The starting design is a 64-residue minibinder that lays two helices against a PX domain-containing protein from Saprolegniaceae.

Target sequence: MTIGLSVTGHVEAAAKTVRFYVEMRGHGLHFGFNGRFSQLRALHLRLGSLLKHVDVTLTLPPFPPKHILDNMSSPANVARREAELFDYYTRLCTIDDAVVILAQQPIKAPTETDGVEFTPVQKSSRR

Starting binder: MFADMSPEEFEEFLRRKRERFAAAYEAAADEYRREGVSPEQLREFVRFAIDYFRRKFEAARRAQ

Folding the sequences together gives this model.
Amino acid sequence: MTIGLSVTGHVEAAAKTVRFYVEMRGHGLHFGFNGRFSQLRALHLRLGSLLKHVDVTLTLPPFPPKHILDNMSSPANVARREAELFDYYTRLCTIDDAVVILAQQPIKAPTETDGVEFTPVQKSSRR
Amino acid sequence: MFADMSPEEFEEFLRRKRERFAAAYEAAADEYRREGVSPEQLREFVRFAIDYFRRKFEAARRAQ
Repeated sequence: MTIGLSVTGHVEAAAKTVRFYVEMRGHGLHFGFNGRFSQLRALHLRLGSLLKHVDVTLTLPPFPPKHILDNMSSPANVARREAELFDYYTRLCTIDDAVVILAQQPIKAPTETDGVEFTPVQKSSRR
Repeated sequence: MFADMSPEEFEEFLRRKRERFAAAYEAAADEYRREGVSPEQLREFVRFAIDYFRRKFEAARRAQ
């Protein structure tokens, strides 16, 4: 059984920025988070550090490269980014420890530096 | 991942996971230079992880 995953980019017209919405569902989990590409990269680096504390032998998949010269708000570039992030999170979801850490964010980040927003974790209840 | 693991083997797997996740929580708190680690926050973080692995174990058993 695999984690169900969706990645959707939304252009915020007023700010001309793209925000990516990620949703994961499976194994009793249903949660989501969203951020700009650079904020998701910062999250990736944090997850990598936390993962090493759980199991030093585990490594996250590489985060998609930054394309400094690209117009990332164009529909074609948003779609390319969605696919890159979808592939990244698909690979991440094969690592149970990484999924658990991501779903529960174990350490509160300072609000000023935390641009990634998380939806509260919901479990499929079994009594 | 848990296909033929016995319940006893799974409980030992969970014991090791509990220790590792607790250590990871404490290390992350230290890395961010936060004062104190709340015992309740630590217990909730670890419990969440254990619940996840239990659900996967039970699902794997049903698939057999």

On the first helix, binder Phe21 rests on target Val54, Asp97 and Val100, and binder Lys17 pairs with target Asp97. On the second, binder Tyr52 lies among target His27, Leu29, Asp96, Val99 and Val100, while binder Lys56 pairs with target Asp96. All structures and outcomes here are computed, and none is measured.

Every substitution is made in the binder. Each candidate is built on, and compared with, the best design so far, called the baseline.

## Candidate 1

Methionine goes in place of Phe45, which lies against target Gln104 and Pro106, and glutamate in place of Ala59, which has no lasting target contact. From what the model says, the pair likely enhances binding, and it joins the baseline.

The binder shifts position. Met45 touches target Gln104, Ile107 and Lys108, with a backbone hydrogen bond to Gln104, and Glu59 hydrogen-bonds to target His27. Binder Arg20 gains a salt bridge to target Asp55. Either substitution could be responsible.

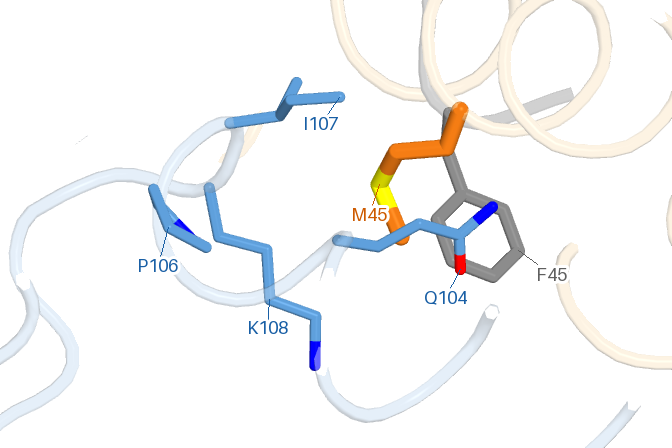
Methionine in place of Phe45 near target Gln104, Pro106, Ile107 and Lys108, with the old side chain gray, the new one orange and the target's residues blue. Here and below, any dashes link polar atoms that lie close in one sampled model; the discussion ignores those that don't recur across predictions.

## Candidate 2

Asparagine goes in place of Ala24, which sits against target His53 and Val54, and arginine in place of Glu59, the partner of target His27. Our calculations indicate that this strongly disfavors complex formation, so the baseline stands.

Asn24 adds a hydrogen bond to the backbone of target His53, but Arg59 loses His27, and binder Arg20 loses its salt bridge. Crowding at 24 or charge reversal at 59 may be the cause.

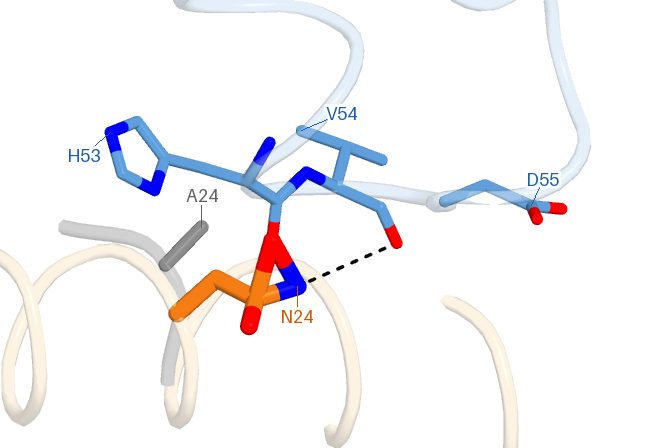
Asparagine in place of Ala24 beside target His53, Val54 and Asp55.

## Candidate 3

Glutamate goes in place of Arg20, which bonds to target Asp55 and the backbone of Val54, and arginine in place of Ala22, which has no steady partner. Should the binder carry both, its predicted affinity falls sharply, and they are dropped.

The model cannot place this binder reliably. Repulsion between Glu20 and target Asp55 is plausible, though Arg22 may contribute.

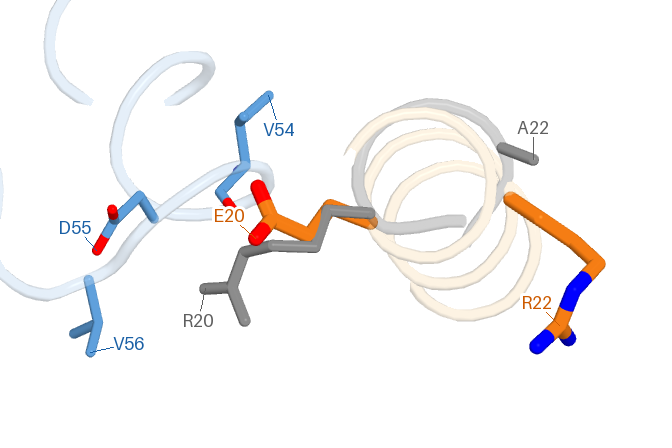
Glutamate in place of Arg20 and arginine in place of Ala22, overlaid on the baseline pose with target Val54, Asp55 and Val56.

## Candidate 4

Glutamate goes in place of Tyr32, which touches target Lys108, and serine in place of Gln41, which hydrogen-bonds to the backbone of target Ile107. Once they are introduced, the modelled interaction persists essentially unaltered, and neither is kept.

Glu32 forms a salt bridge with target Arg46, while Ser41 loses touch with the target. Gain and loss may cancel.

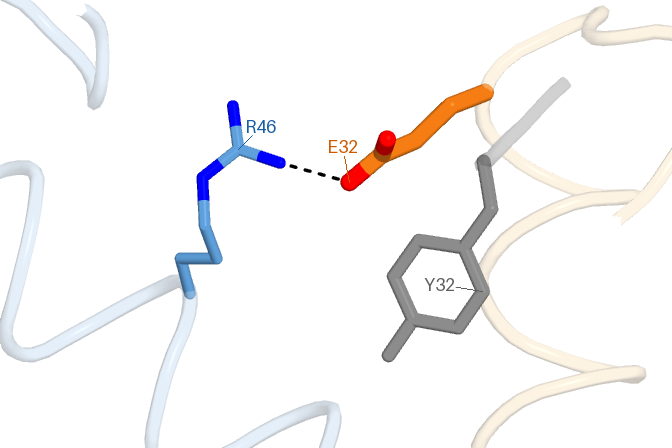
Glutamate in place of Tyr32 near target Arg46, with the old binder overlaid on the new pose.

## Candidate 5

Arginine goes in place of Lys56, which leans on target His27 and Asp96 and forms a salt bridge with the latter. The substitution boosts predicted affinity and enters the baseline.

Arg56 keeps both partners, while a few binder contacts with target Ile107 and Lys108 disappear. Its flat guanidinium group may pair better with the carboxylate, though the contacts alone do not explain the gain.

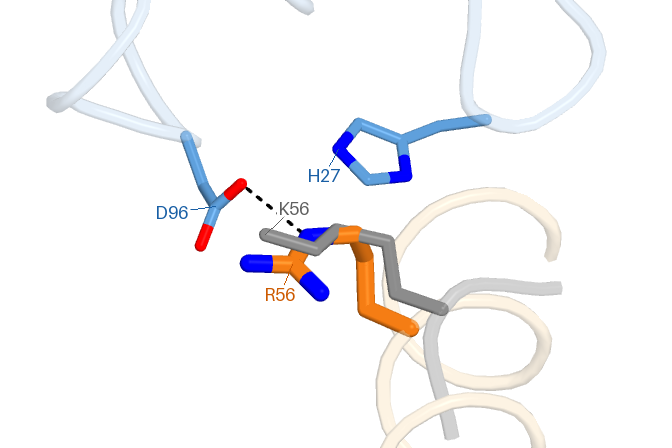
Arginine in place of Lys56 beside target His27 and Asp96.

## Candidate 6

Isoleucine goes in place of Phe53, which rests on target Asp96 and Asp97. With this change, the predicted complex stays about as stable as before, and Phe53 remains.

Ile53 only grazes target Asp97. Binder Tyr52 loses its hydrogen bond to target Asp96, while binder Tyr32 gains one to target Gln105. The ring at 53 seems dispensable.

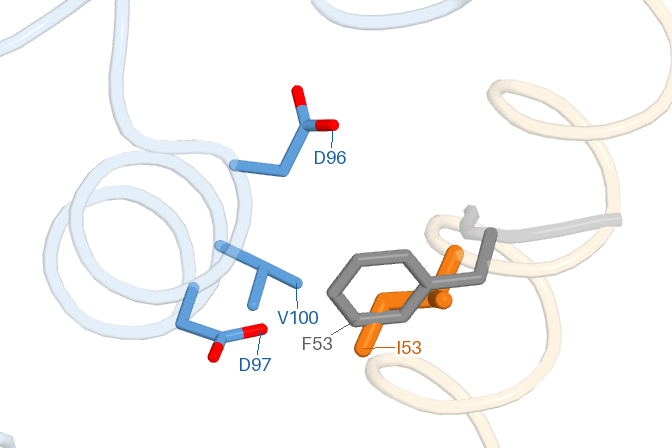
Isoleucine in place of Phe53 near target Asp96, Asp97 and Val100.

## Candidate 7

Serine goes in place of Tyr52, which contacts target His27, Leu29 and Val100 and hydrogen-bonds to Asp96. From what the model says, this likely diminishes binding severely, so Tyr52 stays.

No dependable binding pose emerges. Serine retains a hydroxyl, but is probably too short to reach target Asp96 or cover the nonpolar surface under the ring.

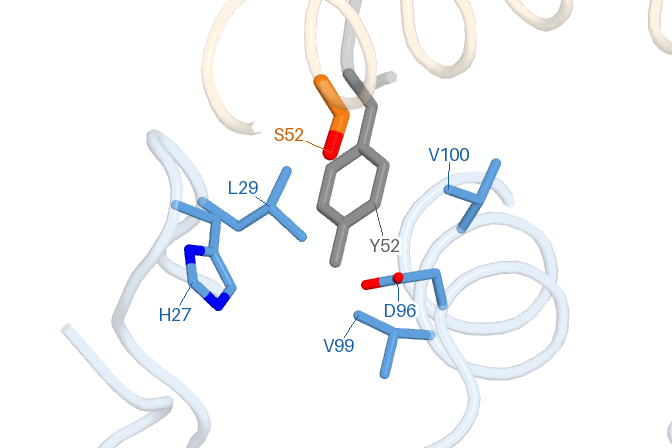
Serine in place of Tyr52, overlaid on the baseline pose with target His27, Leu29, Asp96, Val99 and Val100.

## Candidate 8

Tyrosine goes in place of Phe2, which just brushes target Asp96, and asparagine in place of Phe48, which lies on target Leu29, Ala103 and Gln104. Our calculations indicate that the pair favors complex formation, and both enter the baseline.

Tyr2 hydrogen-bonds to target Asp96, and Asn48 trades nonpolar packing for a hydrogen bond to target Lys123. Binder Tyr32 and Glu35 settle against target Pro106. The new polar bonds may help, but their effects cannot be separated.

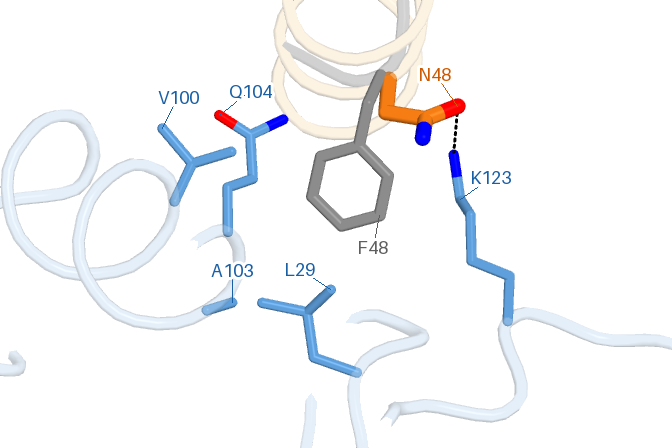
Asparagine in place of Phe48 among target Leu29, Val100, Ala103, Gln104 and Lys123.

## Candidate 9

Glycine goes in place of Glu26 and glutamine in place of Glu44, neither of which steadily touches the target. Should the binder carry both, its predicted affinity holds steady, and the baseline is unchanged.

The new residues also stay clear of the target, which probably explains the tolerance, even though glycine tends to loosen helices.

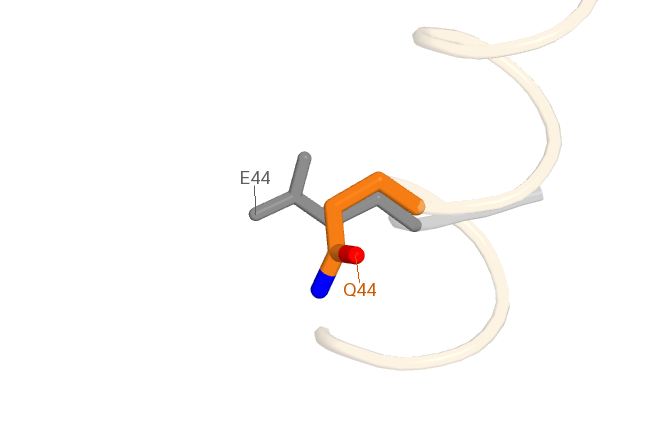
Glutamine in place of Glu44, with no target residue close enough to show.

## Candidate 10

Glutamine goes in place of Arg20, which now lies against target Val54 and hydrogen-bonds to its backbone. Once it is introduced, the computed interaction persists much as before, and Arg20 is retained.

Gln20 reproduces both contacts, suggesting that positive charge is unnecessary here.

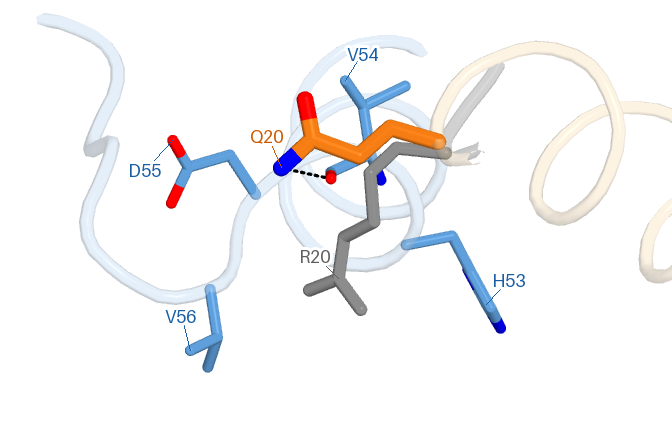
Glutamine in place of Arg20 beside target His53, Val54, Asp55 and Val56.

## Candidate 11

Arginine goes in place of Glu19 and glutamine in place of Glu44, both without regular target partners. The double substitution spares predicted affinity and is not adopted.

Neither new side chain engages the target, so even a charge reversal appears to matter little at 19.

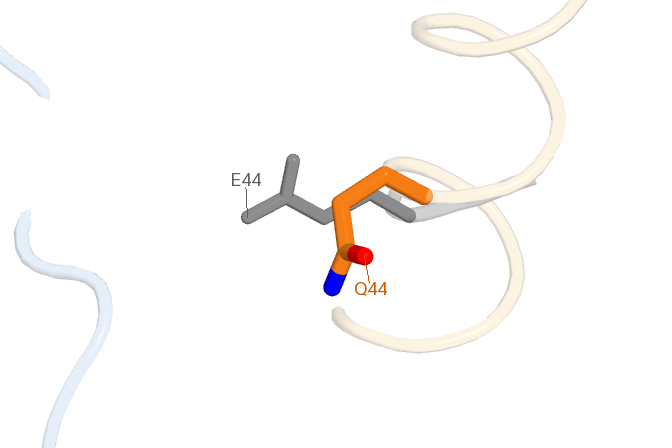
Glutamine in place of Glu44, with no target residue in range.

## Candidate 12

Glutamine goes in place of Glu31, which forms a salt bridge with target Arg46. With this change, the modelled complex remains about as strong, and the baseline keeps Glu31.

Gln31 scarcely reaches target Arg46. The bridge seems to add little, perhaps because water competes for the charges.

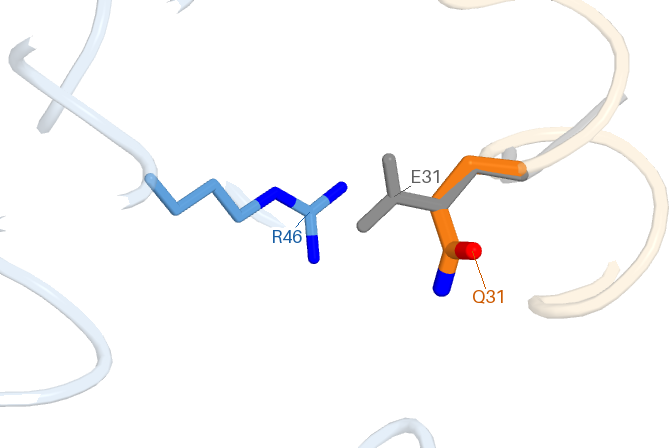
Glutamine in place of Glu31 near target Arg46.

## Candidate 13

Glutamine goes in place of Glu44, this time alone, at a position with no stable target contact. From what the model says, it likely has no effect on binding, and it is not kept.

Gln44 finds no partner. As in candidates 9 and 11, binder Glu35 leaves target Pro106 at no apparent cost.

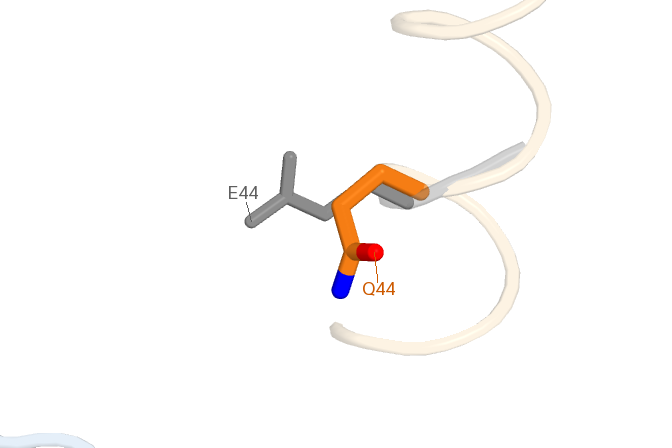
Glutamine in place of Glu44 alone, with no target residue nearby.

## Candidate 14

Phenylalanine goes in place of Val37, a loop residue touching target Pro106, and lysine in place of Arg56, which contacts target His27 and Asp96. Our calculations indicate that this greatly disfavors complex formation, and the baseline stands.

Lys56 preserves the salt bridge. Phe37 lies on target Ile107 and Lys108, and binder positions 32, 35 and 37 all lose target Pro106. Undoing candidate 5 probably costs something, and the bulky ring may add to that.

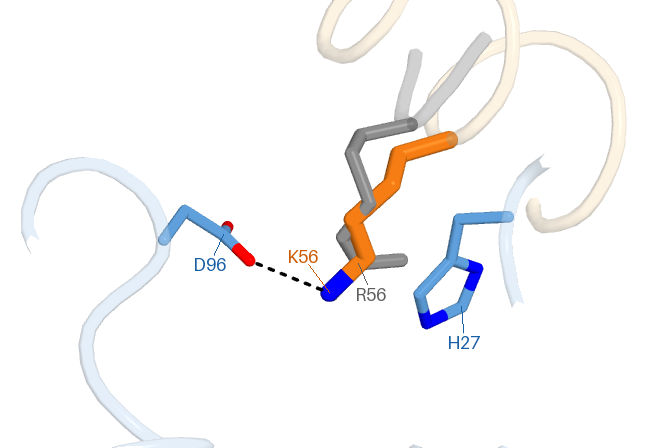
Lysine in place of Arg56 beside target His27 and Asp96.

## Candidate 15

Tyrosine goes in place of Phe21, which covers target Val54, Asp97, Val100 and Ile101, and arginine in place of Phe53, which touches target Asp96 and Asp97. Should the binder carry both, its predicted affinity falls, so neither is kept.

Tyr21 keeps its packing and hydrogen-bonds to target Asp97, with which Arg53 forms a salt bridge. However, binder Arg20 loses its hydrogen bond to target Val54. The new polar groups may not repay the cost of shedding water.

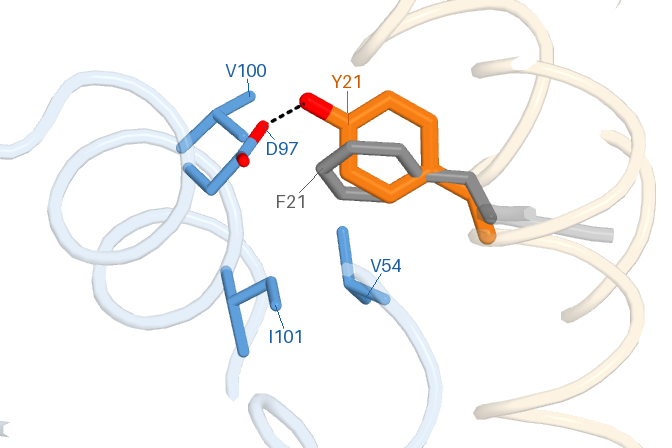
Tyrosine in place of Phe21 among target Val54, Asp97, Val100 and Ile101.

## Candidate 16

Histidine goes in place of Ala27, which touches target His53, and serine in place of Met45, which contacts target Gln104. Once both are introduced, the predicted interaction is little changed, and the baseline remains.

The new histidine hydrogen-bonds to target His53, and Ser45 still touches target Gln104. Binder positions 25 and 45 lose hydrogen bonds to that glutamine while binder Asn48 gains one, so the changes may balance.

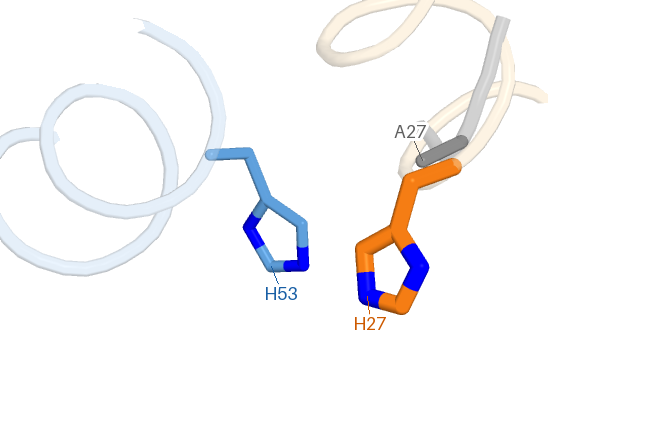
Histidine in place of Ala27 beside target His53.

## Candidate 17

Arginine goes in place of Lys17, which bridges target Asp55 and Asp97, and aspartate in place of Glu59, which hydrogen-bonds to target His27. The pair compromises predicted affinity and is discarded.

Asp59 keeps its bond, but Arg17 pairs only with target Asp97. The missing bridge to Asp55 is a plausible cause, although the shorter acid could also matter.

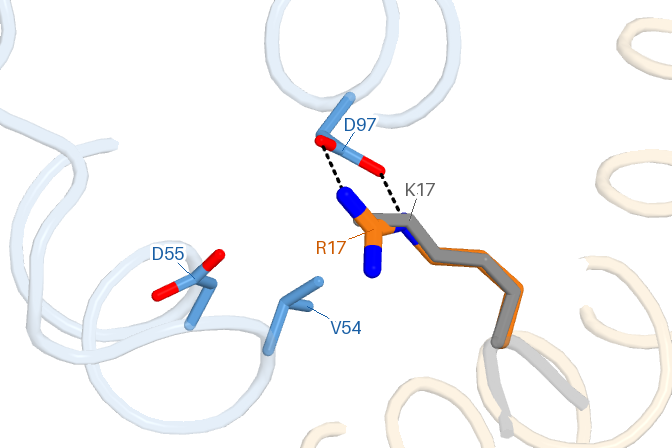
Arginine in place of Lys17 near target Val54, Asp55 and Asp97.

## Candidate 18

Tryptophan goes in place of Lys17, the partner of target Asp55 and Asp97, and isoleucine in place of Ala24, which touches target His53. Owing to these substitutions, the modelled complex weakens greatly, and the baseline stands.

Trp17 hydrogen-bonds to target Asp97 and touches Val100, but both salt bridges vanish. Ile24 contacts target His53 and Val54. The binder moves, and its Phe21 loses target Val54, Asp97 and Val100, suggesting that added bulk displaces the first helix.

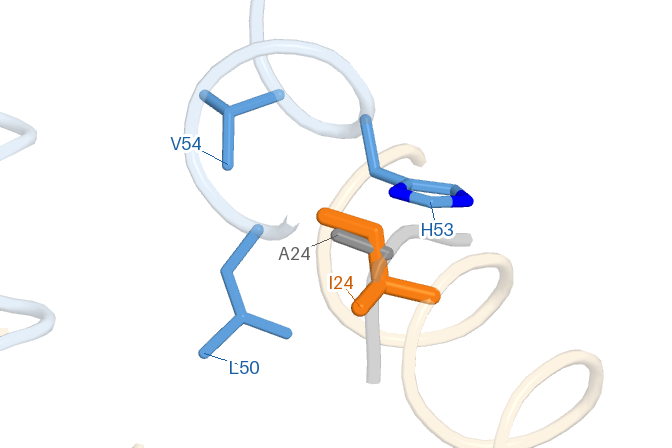
Isoleucine in place of Ala24 near target Leu50, His53 and Val54.

## Candidate 19

Alanine goes in place of Arg20, which bonds to the backbone of target Val54, and glutamate in place of Asp51, which lacks a steady partner. From what the model says, binding is likely unaffected, and neither is adopted.

Ala20 still touches target Val54 without the hydrogen bond, and Glu51 finds no partner. That bond therefore looks optional, so candidate 3 more likely suffers from the charges it introduces.

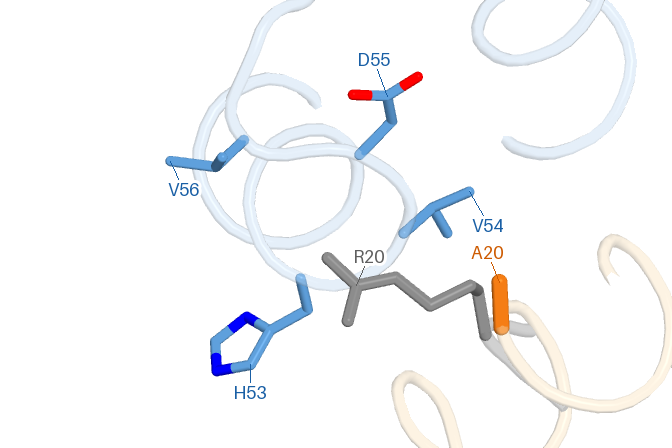
Alanine in place of Arg20 beside target His53, Val54, Asp55 and Val56.

## What the target wants

The best design is candidate 8, which carries Tyr2, Met45, Asn48, Arg56 and Glu59. It is predicted to bind far better than the starting design, with a confidently modelled interface.

Final binder: MYADMSPEEFEEFLRRKRERFAAAYEAAADEYRREGVSPEQLREMVRNAIDYFRRRFEEARRAQ

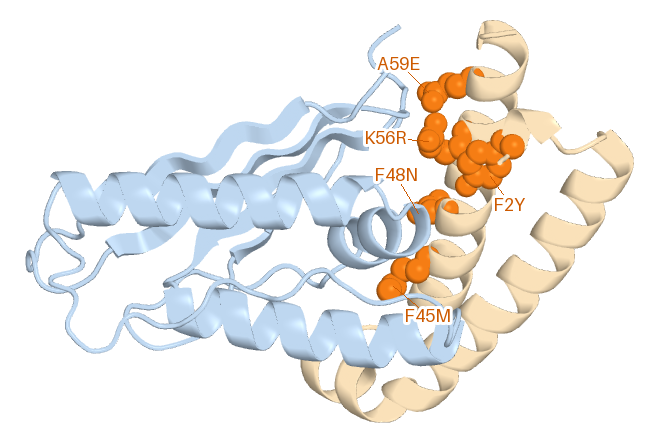
The final complex, with the target pale blue, the binder pale orange and side chains that differ from the start as orange spheres.

The predictions favor an aromatic core flanked by partners for the target's aspartates. The clearest single-substitution evidence supports tyrosine at binder position 52, spanning target His27, Leu29, Asp96, Val99 and Val100, and arginine over lysine at 56, facing target Asp96.

Paired substitutions give more tentative support to phenylalanine at 21 over target Val54 and Val100, lysine at 17 between target Asp55 and Asp97, and small side chains at 24 and 37. They also favor glutamate at 59 for target His27, and hydrogen-bond donors or acceptors at 2 and 48 for target Asp96 and Lys123. Binder positions 19, 26, 31, 44 and 51 tolerate the changes tried, as does 20 with neutral residues.

The predictions argue against shrinking Tyr52 and, less certainly, against an acid at 20, arginine at 59 or added bulk at 17 and 24. An extra hydrogen bond is no guarantee of improvement, especially when it comes at the expense of existing contacts.